Client: This site on the abasic site processing protein from Bacteroidota mixes lysines, an arginine and a glutamate with aromatic and aliphatic side chains. How should a nanobody balance charge pairing against nonpolar packing?

Target: MCFQTELSLTYTQLENRFNAMFREGADYKSGKYSGFSHPRTPVIANRDPGTLEMMQWGLIPPWAKDTEIKKYTLNARLETLRSKPSFRDSVNRRCLVAASAFYEWQWLDPKGKKKQKYTLKLPGGEAFGLAGLWNTWTDRDTGEVMDTYTIITTEANELMSRIHNSKKRMPVLIDRGHETDWLENGEMVMQNDRLQATQDSQLTIPGKRTRQSTALK

Starting binder: QVQLVESGGGSVQAGGSLRLSCAASGNTLIIDGYGWFRQAPGKEREGVAALDVDTRTPYYADSVKGRFTVSLDNAKNTVYLQMNSLKPEDTALYYCAASSHELPGGFSPLKLYQYWGQGTQVTVSA

Predicted starting complex, target first:
Amino acid sequence: MCFQTELSLTYTQLENRFNAMFREGADYKSGKYSGFSHPRTPVIANRDPGTLEMMQWGLIPPWAKDTEIKKYTLNARLETLRSKPSFRDSVNRRCLVAASAFYEWQWLDPKGKKKQKYTLKLPGGEAFGLAGLWNTWTDRDTGEVMDTYTIITTEANELMSRIHNSKKRMPVLIDRGHETDWLENGEMVMQNDRLQATQDSQLTIPGKRTRQSTALK
Amino acid sequence: QVQLVESGGGSVQAGGSLRLSCAASGNTLIIDGYGWFRQAPGKEREGVAALDVDTRTPYYADSVKGRFTVSLDNAKNTVYLQMNSLKPEDTALYYCAASSHELPGGFSPLKLYQYWGQGTQVTVSA
């Protein structure tokens, strides 16, 4: 499951890469993002493909009475999202989630007590768009408006099956030449076979804990 | 669109065993997790066990660890709760529940289970 991404690009580099402009006053900060903190990150939504919008990771469906559900909507499985109560109302609200890397954990034992972190990138660190869904949620009590998104996942390819061996899932990287088709029509052309994996050497990182680190999950 | 039907409840003496079953039907492909809950008279409903469908990772309340085992038969879409070494304190109405949300680890909150069975009574005599 994709819960951690990175954007290492400047404001201007993102605008050039996606042929889109940030809204005035956007608070974009490059860096690593954890979905568990529900950060606002740059997306291109089909409602306005010329704009880089800052949306919160963790889709809140229109029927939700509060924001608690966002803890459970970081990813949407391609195979079932049309039927899932959290996603079925948003299936035509497509977006591209901007990233330059994402992270995944390989289980080194059957119970996942020992894990190896991998960084997934395109060649040369090329930025890419992850397929996503979005929704604008309004708190009926306060009137607060939140733009939110989820990242679509699919069955892992050969590489990602070895890396994400616990659930064998991967996010969908939309082919650069087909980003407009995804946004307009929902046509999904993937470039995942271009992914390159690098082991994160957390076991060799200075000042880090020993191999007895707590298993994720 | 998901229906859950529990069975296997009954009366047993302390130290005995029971196996509860929960048959799931309808659109079961959207189920990411199952849970077993119980409610004794005058008490709030509490989590007993949960199971992640993809990883088959089980979770248990501290009060039942080592005595109860949750499992899933995908071919029958049936979840089981094997209850061993039963105590009078285990007396309750037991519910099967299902969630269409991925379980991030541990028990999910009660409100994340969208689908519920009618319950099956378990009574443990001293």

Consultant: Every effect on binding that I describe, like every structure, is computed rather than measured. Numbering runs sequentially along each chain, without an antibody scheme. Replaced residues are always the binder's, and the partners they touch are the target's.

Client: Take aspartate in place of both Leu29 and Thr55, and proline in place of Glu102. Leu29 in CDR1 grazes Thr80, Thr55 in CDR2 rests against Lys167, and Glu102 in CDR3 touches Met1 and forms a salt bridge with Arg77. Is that favourable or unfavourable?

Consultant: Predicted to be unfavourable, so the starting design remains the current lead. No reliable pose emerges; losing the Arg77 bridge may contribute.

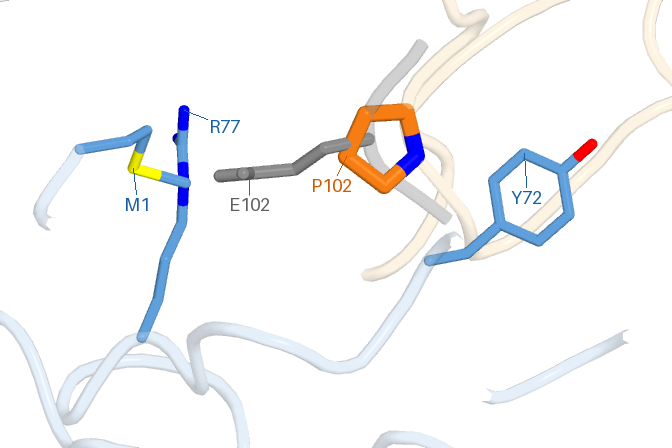
Proline in place of Glu102 near target Met1 and Arg77, with the old side chain gray, the new orange and target residues blue. The close-ups each come from a single predicted structure, whose polar contacts are dashed; only those that persist from model to model count as bonds in the text.

Client: Consider leucine in place of both Asp54 in CDR2, which pairs with Arg77, and Pro104 in CDR3, which lies against Tyr72. Does that strengthen binding?

Consultant: Yes, predicted binding strengthens, and this becomes the current lead. Leu104 keeps the Tyr72 contact, while Leu54 only brushes Arg77 and Lys167. Binder Asp32 gains a bridge to Arg77, although binder Asp52 loses its bridge to Lys167. Leucine may cover the tyrosine better while Asp32 takes over the arginine.

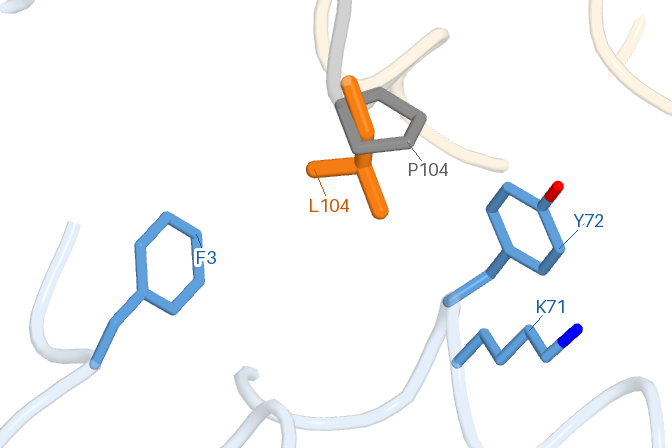
Leucine in place of Pro104, near target Lys71 and Tyr72.

Client: Now leucine in place of Ile30, glutamate in place of Asp32 and asparagine in place of Lys111. In CDR1, Ile30 touches Ser83 and Lys84, and Asp32 bridges Arg77 and Lys84; in CDR3, Lys111 pairs with Asp66 and touches Glu68. Is this likely to be harmful?

Consultant: Yes, likely very harmful, and the current lead stays. The binder cannot be placed confidently. Perhaps CDR1 needs its exact shape and reach, or the lysine's charge matters.

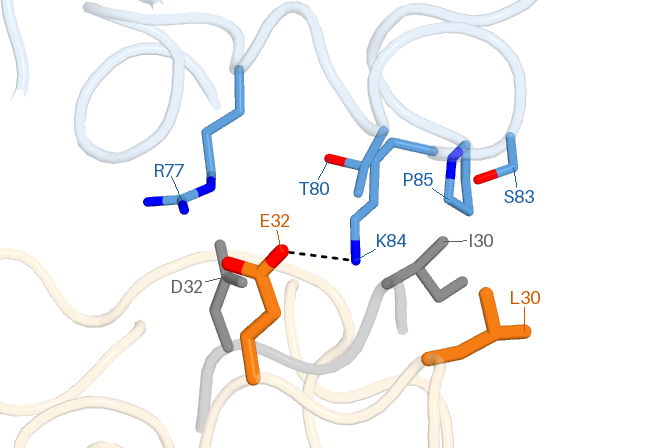
Leucine in place of Ile30 and glutamate in place of Asp32, near target Arg77, Ser83 and Lys84.

Client: In CDR3, His101 and Pro109 both lean on Tyr72, and His101 hydrogen-bonds to its backbone and to Ser86. Verdict on leucine in place of His101 with asparagine in place of Pro109?

Consultant: Strongly detrimental in the prediction, so the pair is dropped. There is no dependable pose to show which replacement is responsible.

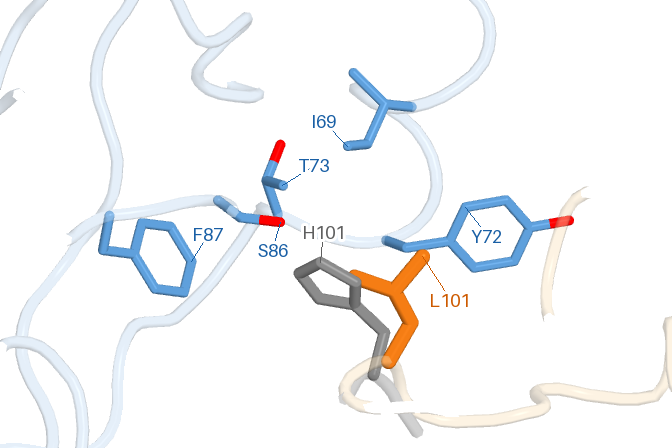
Leucine in place of His101, near target Ile69, Tyr72 and Ser86.

Client: Combine leucine in place of His101 with proline in place of Glu102, which now bridges Arg77 and Lys167. True or false: this binds less tightly than the current lead.

Consultant: False; it is predicted to bind more tightly, and both replacements are kept. Leu101 nestles against Ile69 and Tyr72, and Pro102 against Tyr72. Nonpolar packing apparently outweighs the lost polar bonds. Each replacement appeared in an earlier losing design, so the accompanying changes matter.

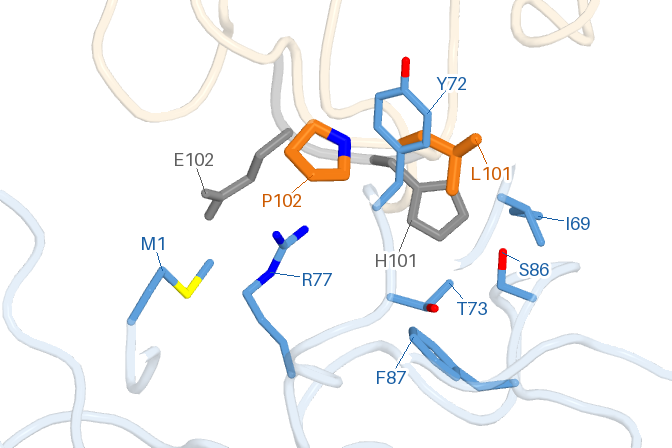
Leucine in place of His101 and proline in place of Glu102, near target Ile69, Tyr72 and Arg77.

Client: Ile31 in CDR1 has no steady partner, and Pro109 touches Tyr72. With valine in place of Ile31 and lysine in place of Pro109, would the binder lose grip?

Consultant: Yes, its modelled grip loosens greatly, and the current lead stands. Val31 stays unengaged, Lys109 sits near Lys71, and binder Lys111 loses Asp66 and Glu68. Repulsion between Lys109 and target Lys71 is a plausible cause in this setting.

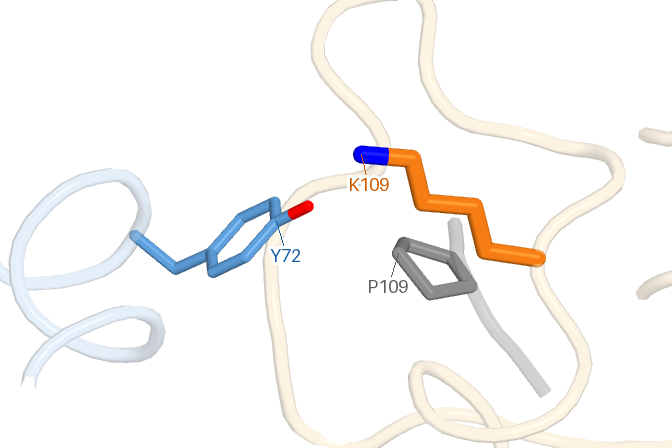
Lysine in place of Pro109, beside target Tyr72.

Client: Try glutamate in place of Asp32, glycine in place of Ser100 and phenylalanine in place of Leu101. Asp32 pairs with Lys84, Ser100 in CDR3 touches that lysine and makes a backbone hydrogen bond to it, and Leu101 contacts Ile69 and Tyr72. Favourable or unfavourable?

Consultant: Very unfavourable as computed, and set aside. With no trustworthy pose, altered reach, a floppier loop and crowding are only guesses.

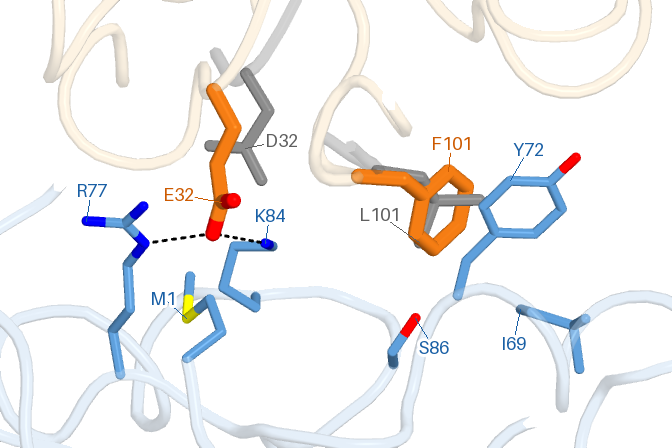
Phenylalanine in place of Leu101 and glutamate in place of Asp32, near target Ile69, Tyr72 and Lys84.

Client: Does binding strengthen with isoleucine in place of Thr57, an unengaged CDR2 residue, and threonine in place of Ser100, which holds Lys84?

Consultant: No, predicted binding stays about the same, so the current lead is unchanged. Ile57 reaches Trp107, and Thr100 keeps Lys84 while adding Pro85. The extra contacts bring no evident gain.

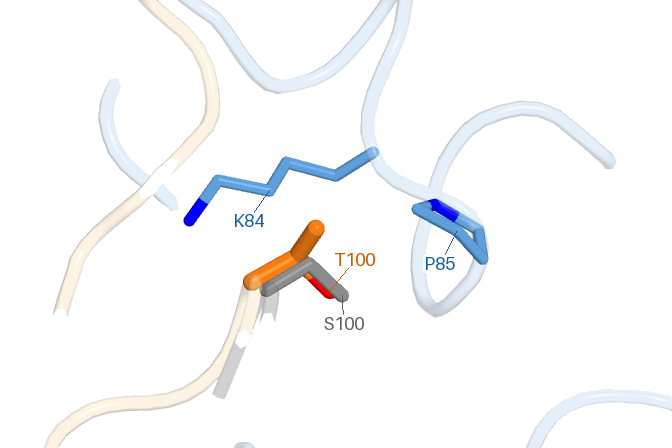
Threonine in place of Ser100, beside target Lys84 and Pro85.

Client: Consider glutamine in place of Asp32, glutamate in place of Thr55 and tryptophan in place of Leu104. Asp32 bridges Lys84, Thr55 touches Lys167, and Leu104 lies against Lys71 and Tyr72. Is harm likely?

Consultant: Yes, severe harm is predicted, and nothing carries forward. The binding geometry is uncertain, but glutamine cannot form a salt bridge, and tryptophan may be too bulky.

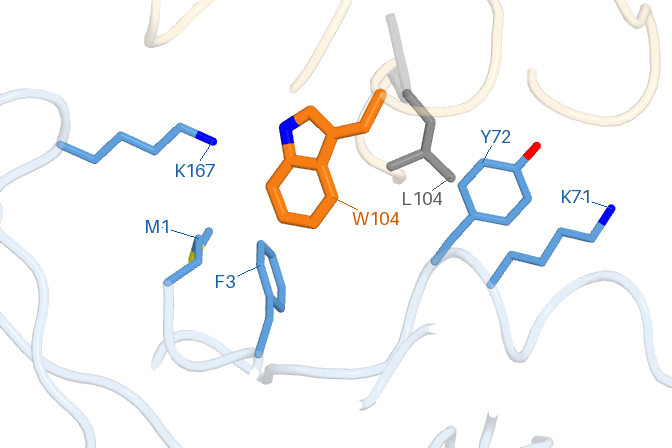
Tryptophan in place of Leu104, laid onto the earlier design's pose near target Lys71 and Tyr72.

Client: Thr55 touches Lys167, while Pro102 and Pro109 both meet Tyr72. Verdict on aspartate in place of Thr55, phenylalanine in place of Pro102 and glutamate in place of Pro109?

Consultant: Computed to be highly detrimental, so the current lead holds. No clear pose results. Removing both prolines might relax the loop around the tyrosine.

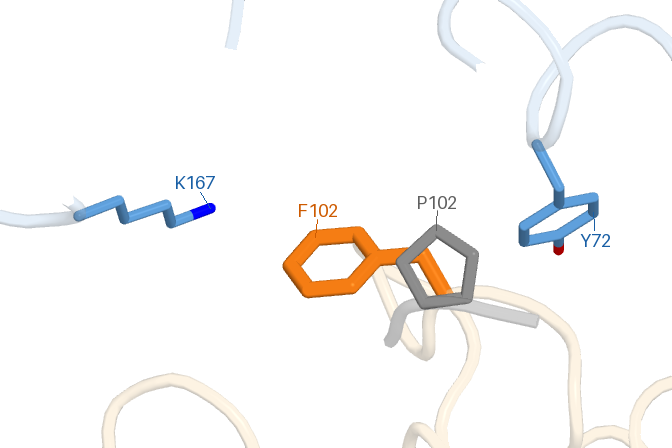
Phenylalanine in place of Pro102, overlaid on the earlier design's pose near target Tyr72 and Lys167.

Client: Leu29 skims Thr80, and Ser100 holds Lys84. True or false: phenylalanine in place of Leu29 with asparagine in place of Ser100 weakens binding.

Consultant: True, it is expected to bind far less tightly and is discarded. Either larger side chain could crowd the interface, but no reliable structure settles that.

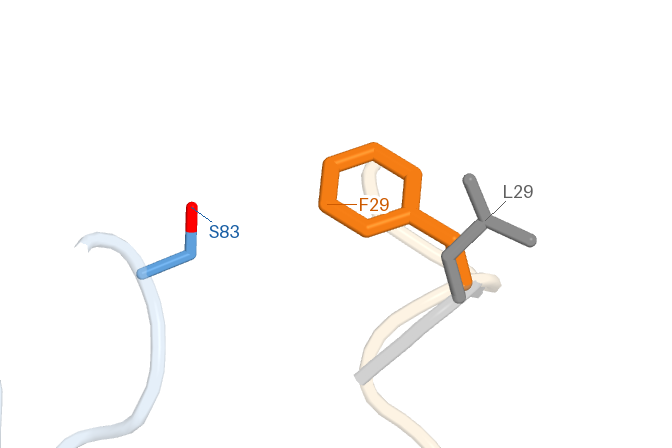
Phenylalanine in place of Leu29, superimposed on the earlier design's pose near target Ser83.

Client: Would the binder lose grip with threonine in place of Ser100, beside Lys84, and aspartate in place of Pro102, beside Tyr72?

Consultant: Yes, its predicted grip loosens, leaving the current lead in place. Thr100 again adds Pro85. Asp102 trades Tyr72 for a salt bridge with Lys167, and binder Leu101 loses Ile69. Since threonine appeared in a neutral design, the aspartate is the likelier cause: its bridge may not repay the lost packing.

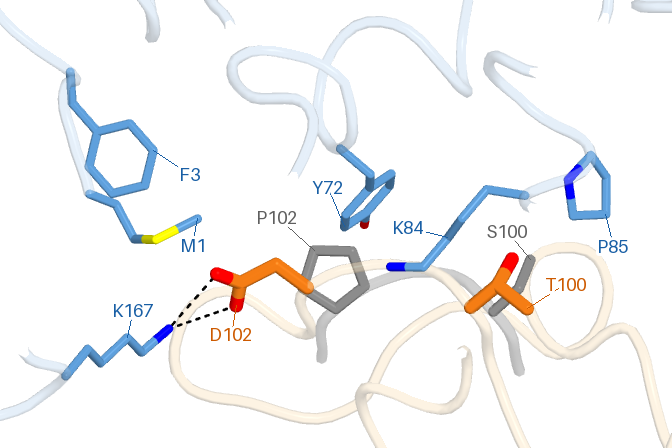
Threonine in place of Ser100 and aspartate in place of Pro102, near target Tyr72, Lys84, Pro85 and Lys167.

Client: Take aspartate in place of both Leu29 and Gly106, with lysine in place of Pro109. Leu29 grazes Thr80, Gly106 in CDR3 has no steady partner, and Pro109 touches Tyr72. Favourable or unfavourable?

Consultant: Favourable in the prediction, making this the current lead. Asp106 bridges Lys71 and hydrogen-bonds to Tyr72, Lys109 pairs with Glu68, and Asp29 merely brushes Arg77 and Thr80. Binder Ser100 and Lys111 lose their packing against Lys84 and Glu68, respectively. Lys109 previously faced a like charge; Asp106 may accommodate it by offsetting target Lys71, though no replacement is isolated.

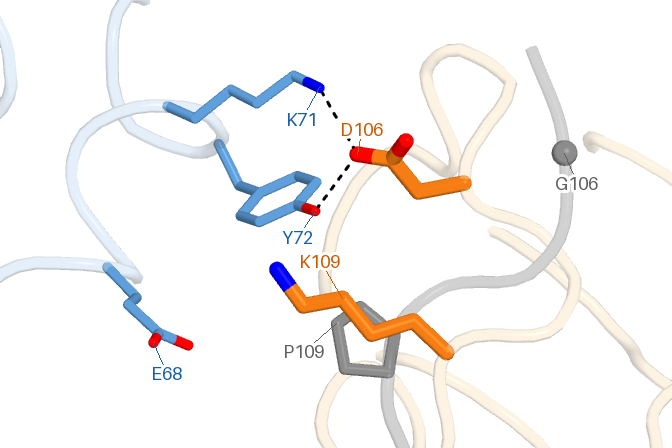
Aspartate in place of Gly106 and lysine in place of Pro109, near target Glu68, Lys71 and Tyr72.

Client: Now glutamate in place of Asp52, aspartate in place of Thr55 and threonine in place of Ser100. Asp52 in CDR2 is unengaged, Thr55 touches Lys167, and Ser100 retains its backbone bond to Lys84. Does that strengthen binding?

Consultant: Yes, modelled binding strengthens, and all three are kept. Asp55 adds a salt bridge to its Lys167 contact, and Thr100 keeps the backbone bond and touches Pro85. Glu52 has no steady partner, and binder Lys111 loses Asp66. The new bridge may help, although Asp55 also appeared in two losing combinations.

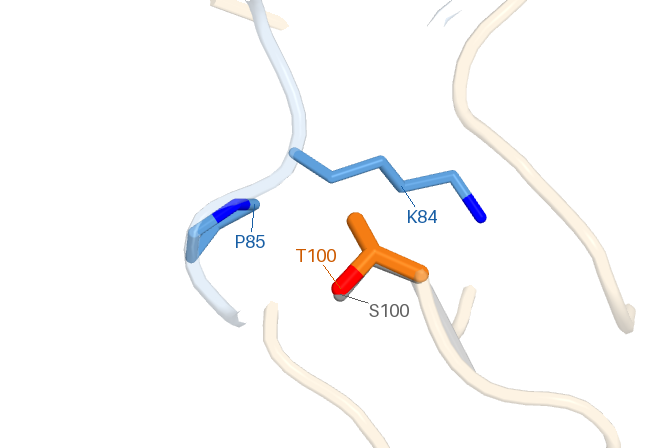
Threonine in place of Ser100, next to target Lys84 and Pro85.

Client: Which design is best overall?

Consultant: That one, with a confidently modelled interface and far better predicted binding than the start: QVQLVESGGGSVQAGGSLRLSCAASGNTDIIDGYGWFRQAPGKEREGVAALEVLDRTPYYADSVKGRFTVSLDNAKNTVYLQMNSLKPEDTALYYCAASTLPLLGDFSKLKLYQYWGQGTQVTVSA

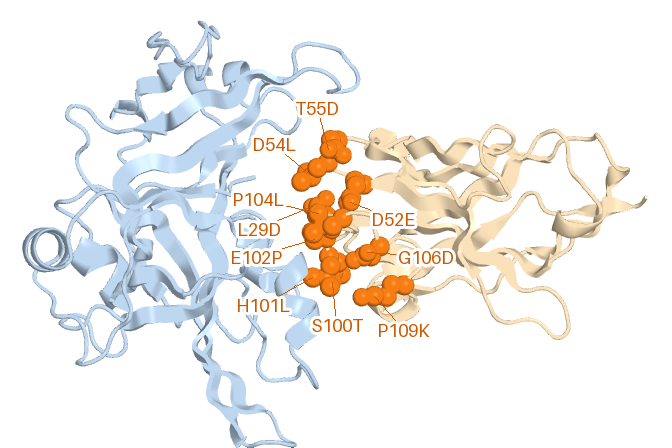
The final complex, with the target pale blue, the binder pale orange and side chains that differ from the start as orange spheres.

Client: What does this target want from a binder?

Consultant: The predictions favour nonpolar packing around target Tyr72, supplied by binder Leu101, Pro102, Leu104 and Leu112. Around that patch they favour matched charges: binder Asp32 with target Arg77 and Lys84, Asp55 with Lys167, Asp106 with Lys71, and Lys109 with Glu68. Binder Ile30 covers target Ser83 and Lys84, while a small serine or threonine at binder position 100 keeps the backbone bond to Lys84.

They caution against trading tyrosine packing for a salt bridge at binder position 102, or placing an uncompensated positive charge near target Lys71. Designs that replace Asp32, or put large aromatics at binder positions 29, 101, 102 or 104, all fare far worse, though always alongside other replacements.